# Mutating a minibinder against an archaeal Brix domain protein

The starting design is a 63-residue helical minibinder that rests mainly its third helix against a probable Brix domain-containing ribosomal biogenesis protein from a Desulfurococcaceae archaeon.

Target: MSSLLITTSREPSRRTRSFVNDLVRVVPNSIKFNRGKATYEDLAAITKHYSSHGVLMVLEKKGNPSALTYLVPGDTTNLVRKYLMLMSSLKLLREIRGHQIPYNVKKLVLNFSRVPQGFPQRVCEVLIEIFRPALIHESTEPTEAIELEVTGNENIASIAFYCSSTGRACGPAFNITKILCYSTLNNNQESI

Starting binder: MKISELVSLLEEILSIDPNSSNLGELEIEFVKEISKEMKKANPSEKFALRILFKVFMRHRRSR

Computed backbone of the complex, before any changes:
Amino acid sequence: MSSLLITTSREPSRRTRSFVNDLVRVVPNSIKFNRGKATYEDLAAITKHYSSHGVLMVLEKKGNPSALTYLVPGDTTNLVRKYLMLMSSLKLLREIRGHQIPYNVKKLVLNFSRVPQGFPQRVCEVLIEIFRPALIHESTEPTEAIELEVTGNENIASIAFYCSSTGRACGPAFNITKILCYSTLNNNQESI
Amino acid sequence: MKISELVSLLEEILSIDPNSSNLGELEIEFVKEISKEMKKANPSEKFALRILFKVFMRHRRSR
């Protein structure tokens, strides 16, 4: 299974670093990469080195995580933007009452039969591509897994992570309010 | 074939040795069953089948 590189914009806030740490704990085969002074070409080289399927980059607005962008390898030594998701209402794991740290849990699962129709399903499809959970439909549970939950309504997809053994939150919670999809053709002629 | 059975078939395809002589038959069966179910699917089932097919195609491209 190819890895996911998780990084940030340059000079990330402490809150953004905490969010990356929370994500790395719940996404299997993810690799934390401290952005530093790395350019997009540097990120492309690192992605190739790890044979990662892409880069999830946390973007900030006024020091707060405000968007997630998914970049994929292009034709040569570049990364091409595939998705931009606008986010809101972030709660870090430590901010969720009754939370649990997911020690040694290596499996992320998604029961995709429970996702509301409409925008939450569209977000769910994107998250399946990025986080690559094991899929469940209507049946239950591995007993030692993190469950990715996608709920919401026409305007908002609500994302949360629970430890299936206890039902307690064990990853960050946030909303996605918009998805932008881009062409993945490796050219500078247009973006979508 | 029920969507849960299609999930199980997909999991077998994802985990099987890529050099197994049976892989091609499993893939043909999966695509045929997805197509059959898609023709009669309600909206909820169409979402589920679309997800399964996308994961299948992603796996094939990665080989």

Binder residues V7, F47, A48, I51 and L52 gather around target F112, while binder R50 and K54 form salt bridges with target E125. All structures and effects here come from computer prediction, not experiment.

Each step mutates the parent sequence, the best binder so far. Residues numbered above 63 always belong to the target.

## Step 1: E11Q+R58E

Q: E11 grazes target L135, while R58 hydrogen-bonds to the I128 backbone and lies against like-charged R132. What do glutamine and glutamate do here?

A: They are predicted to weaken binding greatly. Q11 gains a hydrogen bond to the L135 backbone, but E58 sits near E129, probably trading one repulsion for another.

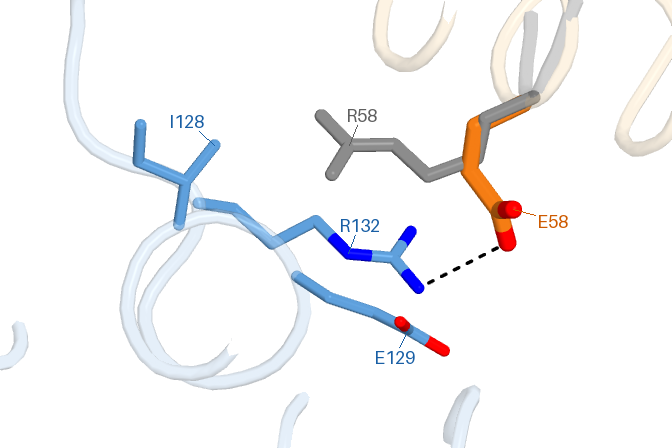
R58E beside target I128, E129 and R132, with the old side chain gray, the new one orange and target residues blue. Throughout, dashed lines are the polar contacts of just the one model drawn; some don't hold up in repeat predictions, and the text doesn't count them.

## Step 2: S44R+R58L

Q: S44 only brushes target Q117, and R58 still neighbors R132. How do arginine and leucine compare?

A: This is a better predicted binder and becomes the parent sequence. R44 hydrogen-bonds to the backbone of S113 and V115, and L58 lies against E129 and R132. Anchoring the target loop and removing a repulsion could both help.

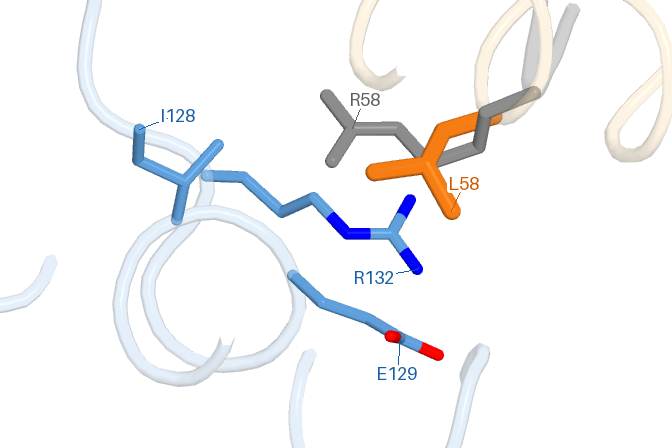
R58L with target I128, E129 and R132.

## Step 3: R50Y+K54E

Q: R50 pairs with target E125, and K54 now pairs with E129. What if both charges change?

A: The predicted effect is strongly negative. Y50 rests on E125, but E54 finds no lasting partner. Both salt bridges vanish, and the acidic patch likely disfavors another acid.

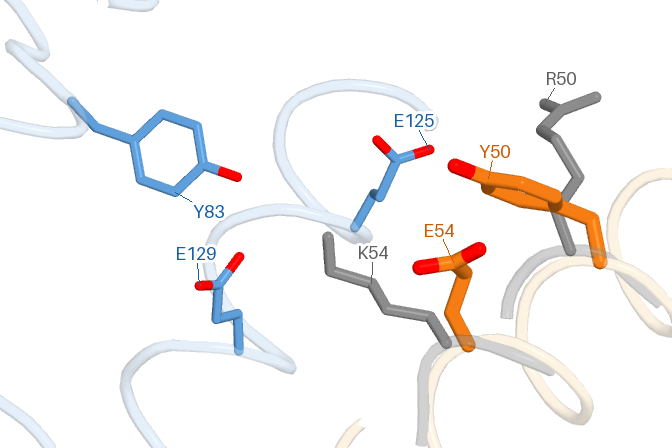
R50Y and K54E with target Y83, E125 and E129.

## Step 4: R44E+R61Y

Q: R44 holds the target backbone, and R61 lies near like-charged K82. What follows from replacing both?

A: Predicted binding weakens. Y61 makes no stable contact, and E44 merely skims Q117. Glutamate cannot donate arginine's hydrogen bonds, which may explain the loss.

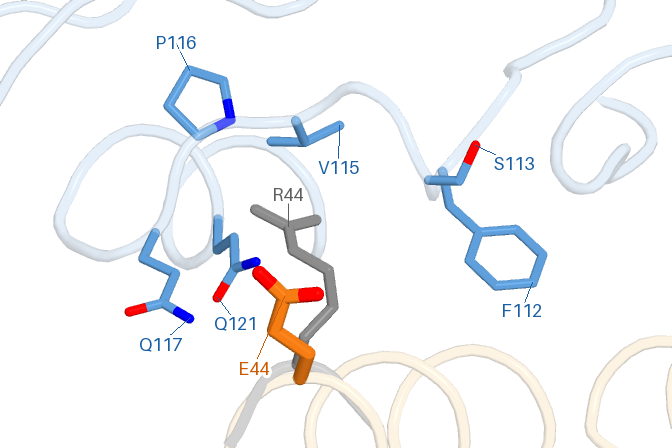
R44E with the target stretch from F112 to Q121.

## Step 5: I3H+L58I

Q: I3 touches target F112 and H137, and L58 touches E129 and R132. How do histidine and isoleucine fare?

A: The variant is a much poorer predicted binder. I58 keeps leucine's partners, whereas H3 disengages and V7 leaves F112. This suggests, without proving it, that position 3 is responsible.

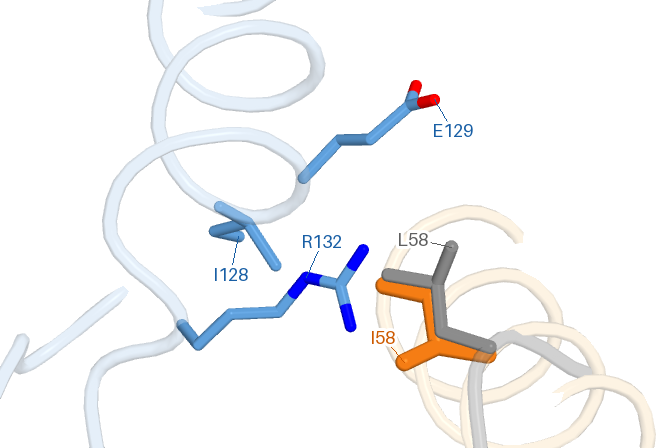
L58I with target I128, E129 and R132.

## Step 6: R44Q+F47M

Q: R44 grips the target backbone, while F47 nestles among F112, V115, Q121, C124 and E125. What do glutamine and methionine bring?

A: A large drop in predicted binding. Q44 hydrogen-bonds to Q117 instead, and M47 loses F112, C124 and E125. Methionine probably fills this pocket less fully than a ring.

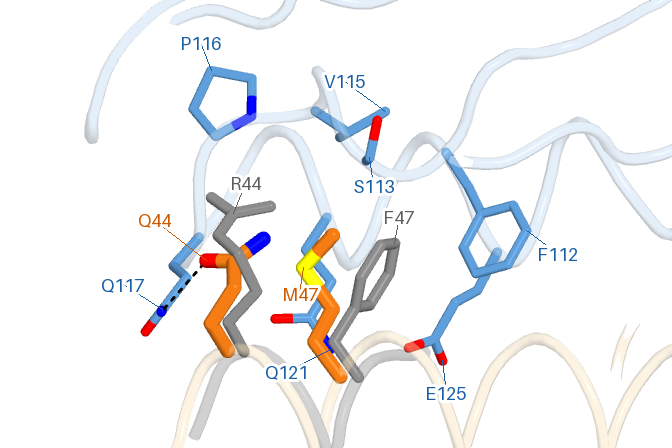
R44Q and F47M near target F112, V115, Q117 and Q121.

## Step 7: P43H+F47R

Q: P43 lightly meets target Q117, and F47 occupies the pocket beside F112. What happens with histidine and arginine?

A: The pair is predicted to weaken binding, and the binder shifts. H43 has no steady partner. R47 hydrogen-bonds to Q121 and the V115 backbone, apparently too little to replace the ring's packing and the lost R50 salt bridge.

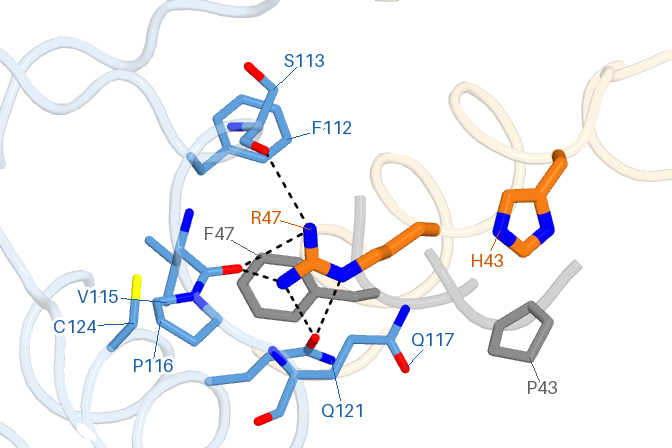
P43H and F47R near target F112, V115, Q117 and Q121.

## Step 8: L52F+L58F

Q: L52 contacts target F112, and L58 contacts E129 and R132. What is the effect of two phenylalanines?

A: The predicted effect is negative. F52 adds L135 and F58 adds I128, yet I3 leaves H137 and I51 leaves E125. The extra bulk may unsettle nearby packing.

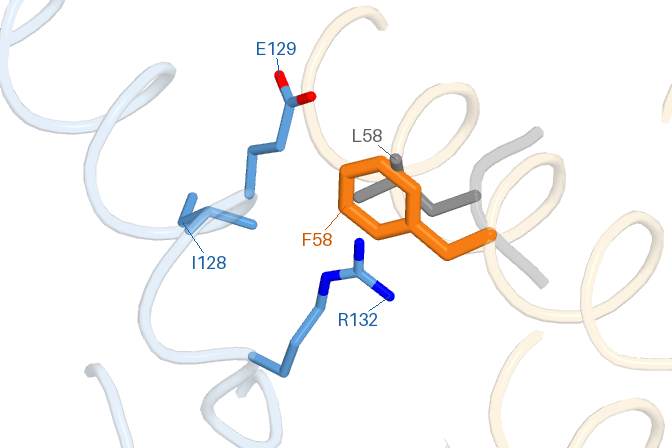
L58F with target I128, E129 and R132.

## Step 9: K54R+L58H

Q: K54 forms a salt bridge with target E129, which L58 touches along with R132. How do arginine and histidine compare?

A: Predicted binding is far weaker, although R54 pairs with both E125 and E129 and hydrogen-bonds to Y83. H58 loses R132, and binder contacts with F112 and L135 thin out. Lost packing may outweigh the polar gains.

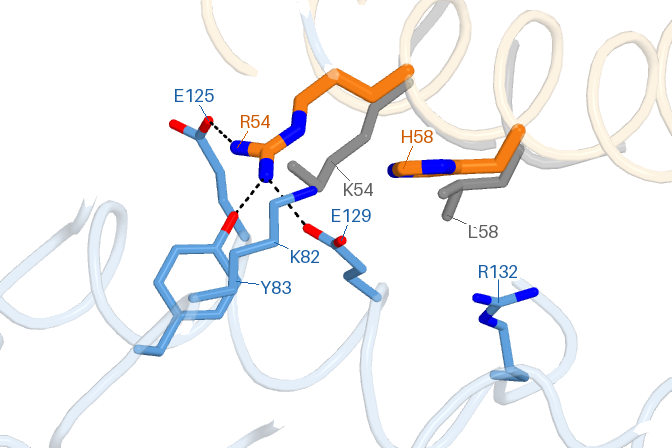
K54R and L58H near target Y83, E125, E129 and R132.

## Step 10: I3D+L52M

Q: I3 and L52 both lean on target F112, and I3 also on H137. What do aspartate and methionine do?

A: They make a far poorer predicted binder. Neither holds a contact, the binder moves, and V7 and A48 also leave F112. The hydrophobic cluster seems to loosen as a whole.

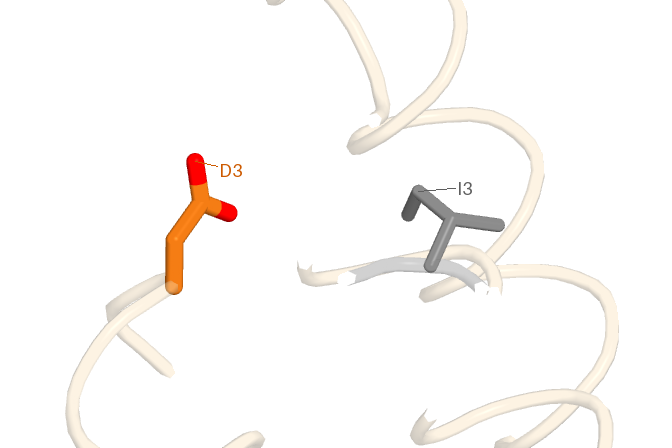
I3D, with the old binder laid onto the new pose and no target residue close enough to draw.

## Step 11: E11L+F47P

Q: E11 grazes target L135, and F47 fills its pocket by F112. What comes of leucine and proline?

A: The predicted effect is severely negative, and the binder cannot be placed reliably. Proline removes the ring and may distort the third helix, though L11's share is unknown.

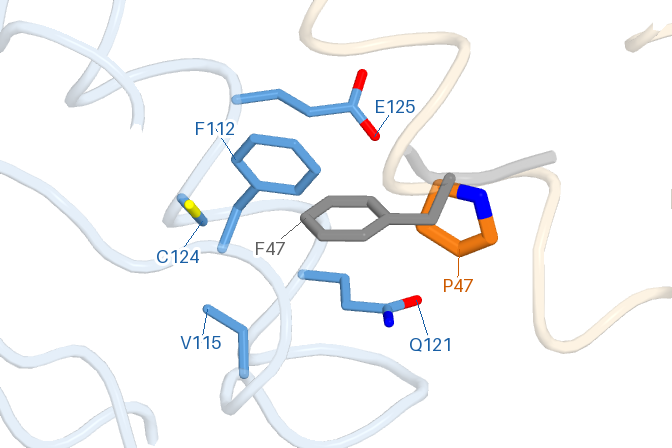
F47P near target F112, V115, Q121, C124 and E125, with the variant laid onto the parent's pose.

## Step 12: P43T+L58E

Q: P43 brushes target Q117, and L58 covers E129 and R132. How do threonine and glutamate fare?

A: They are predicted to weaken binding sharply. T43 remains peripheral, while E58 approaches E129 as in step 1, again suggesting repulsion.

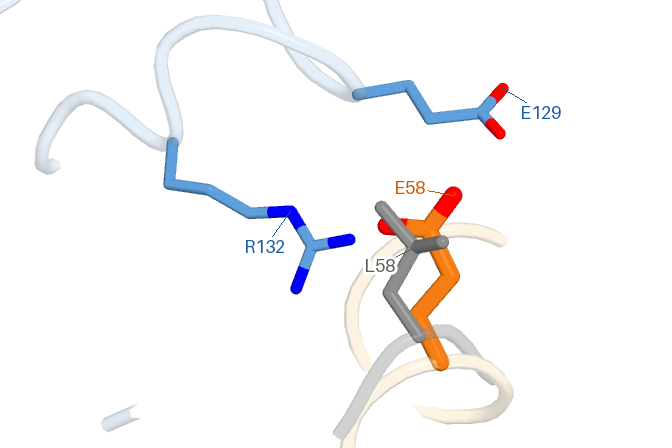
L58E with target E129 and R132.

## Step 13: K54H+L58N

Q: K54 and L58 both meet target E129, the lysine through a salt bridge. What changes with histidine and asparagine?

A: Predicted binding falls steeply. H54 hydrogen-bonds to E129, but N58 scarcely reaches it. Losing leucine's nonpolar surface is a plausible cause, possibly compounded by the missing charge.

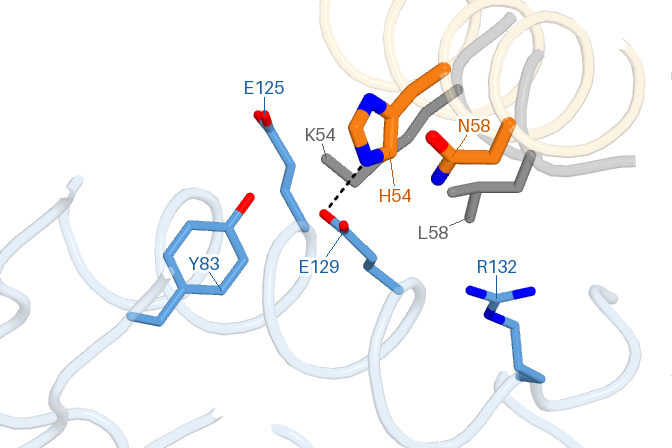
K54H and L58N with target Y83, E125, E129 and R132.

## Step 14: F47W+S62E

Q: F47 sits in the pocket by target F112, and S62 barely reaches target S2. What do tryptophan and glutamate bring?

A: They are predicted to strengthen binding, and both enter the parent sequence. W47 keeps all of phenylalanine's partners and adds a hydrogen bond to E125, while E62 forms a salt bridge with R132. Either or both could explain the gain.

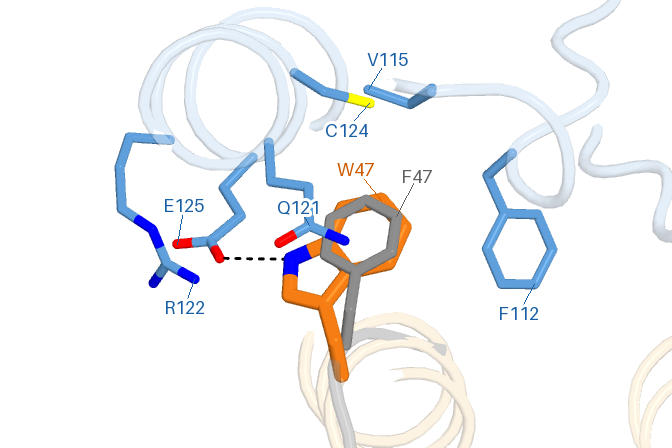
F47W near target F112, V115, Q121, C124 and E125.

## Step 15: L52E+V55I

Q: L52 rests on target F112, and V55 on L135. What happens with glutamate and isoleucine?

A: The result is a much poorer predicted binder. E52 still meets F112, likely placing a charge in nonpolar surroundings, and I55 trades L135 for I128.

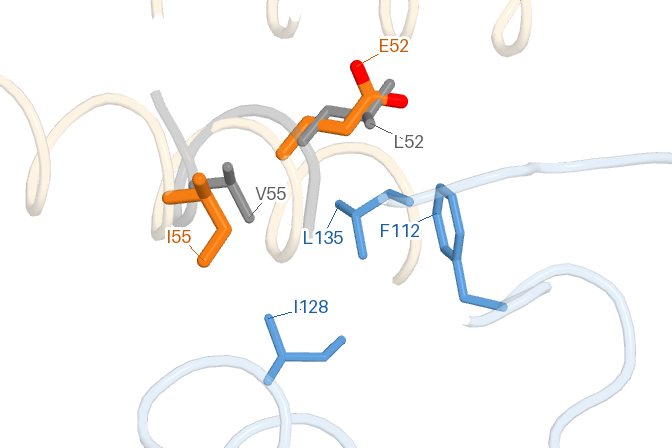
L52E and V55I with target F112, I128 and L135.

## Step 16: A48G+K54Q

Q: A48 touches target F112, and K54 pairs with E129. How do glycine and glutamine compare?

A: Predicted binding is essentially unchanged, so the parent sequence stays. G48 nearly loses F112, while Q54 hydrogen-bonds to the E125 backbone and touches I128. I3 regains F112 and I51 regains L135, perhaps offsetting the losses.

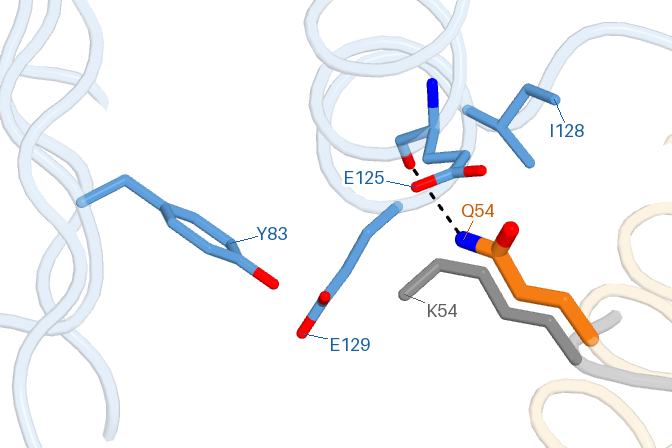
K54Q with target Y83, E125, I128 and E129.

## The final design

The best design, from step 14, carries S44R+F47W+R58L+S62E. It is a far better predicted binder than the start, with a confidently modelled interface.

Final binder: MKISELVSLLEEILSIDPNSSNLGELEIEFVKEISKEMKKANPREKWALRILFKVFMLHRRER

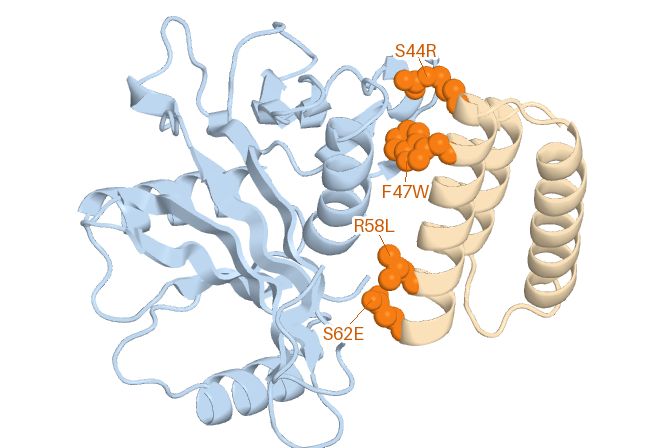
The final complex, with the target pale blue, the binder pale orange and side chains that differ from the start as orange spheres.

## What this target wants

Because mutations came in pairs, individual preferences are inferences. The predictions favor a hydrophobic core against target F112, L135 and H137, built from binder I3, V7, I51, L52 and V55. Position 47 suits an aromatic ring, with tryptophan also able to hydrogen-bond to E125.

Around that core, they favor arginine at 44 for the S113 and V115 backbone, leucine at 58 against E129, and glutamate at 62 opposite R132. Lysine at 54 pairs with E129, although glutamine is tolerated alongside G48.

They disfavor acids at 54 and 58, polar or charged residues at 3 and 52, and methionine, arginine or proline at 47. Extra polar contacts seem of little use when they come at the expense of packing.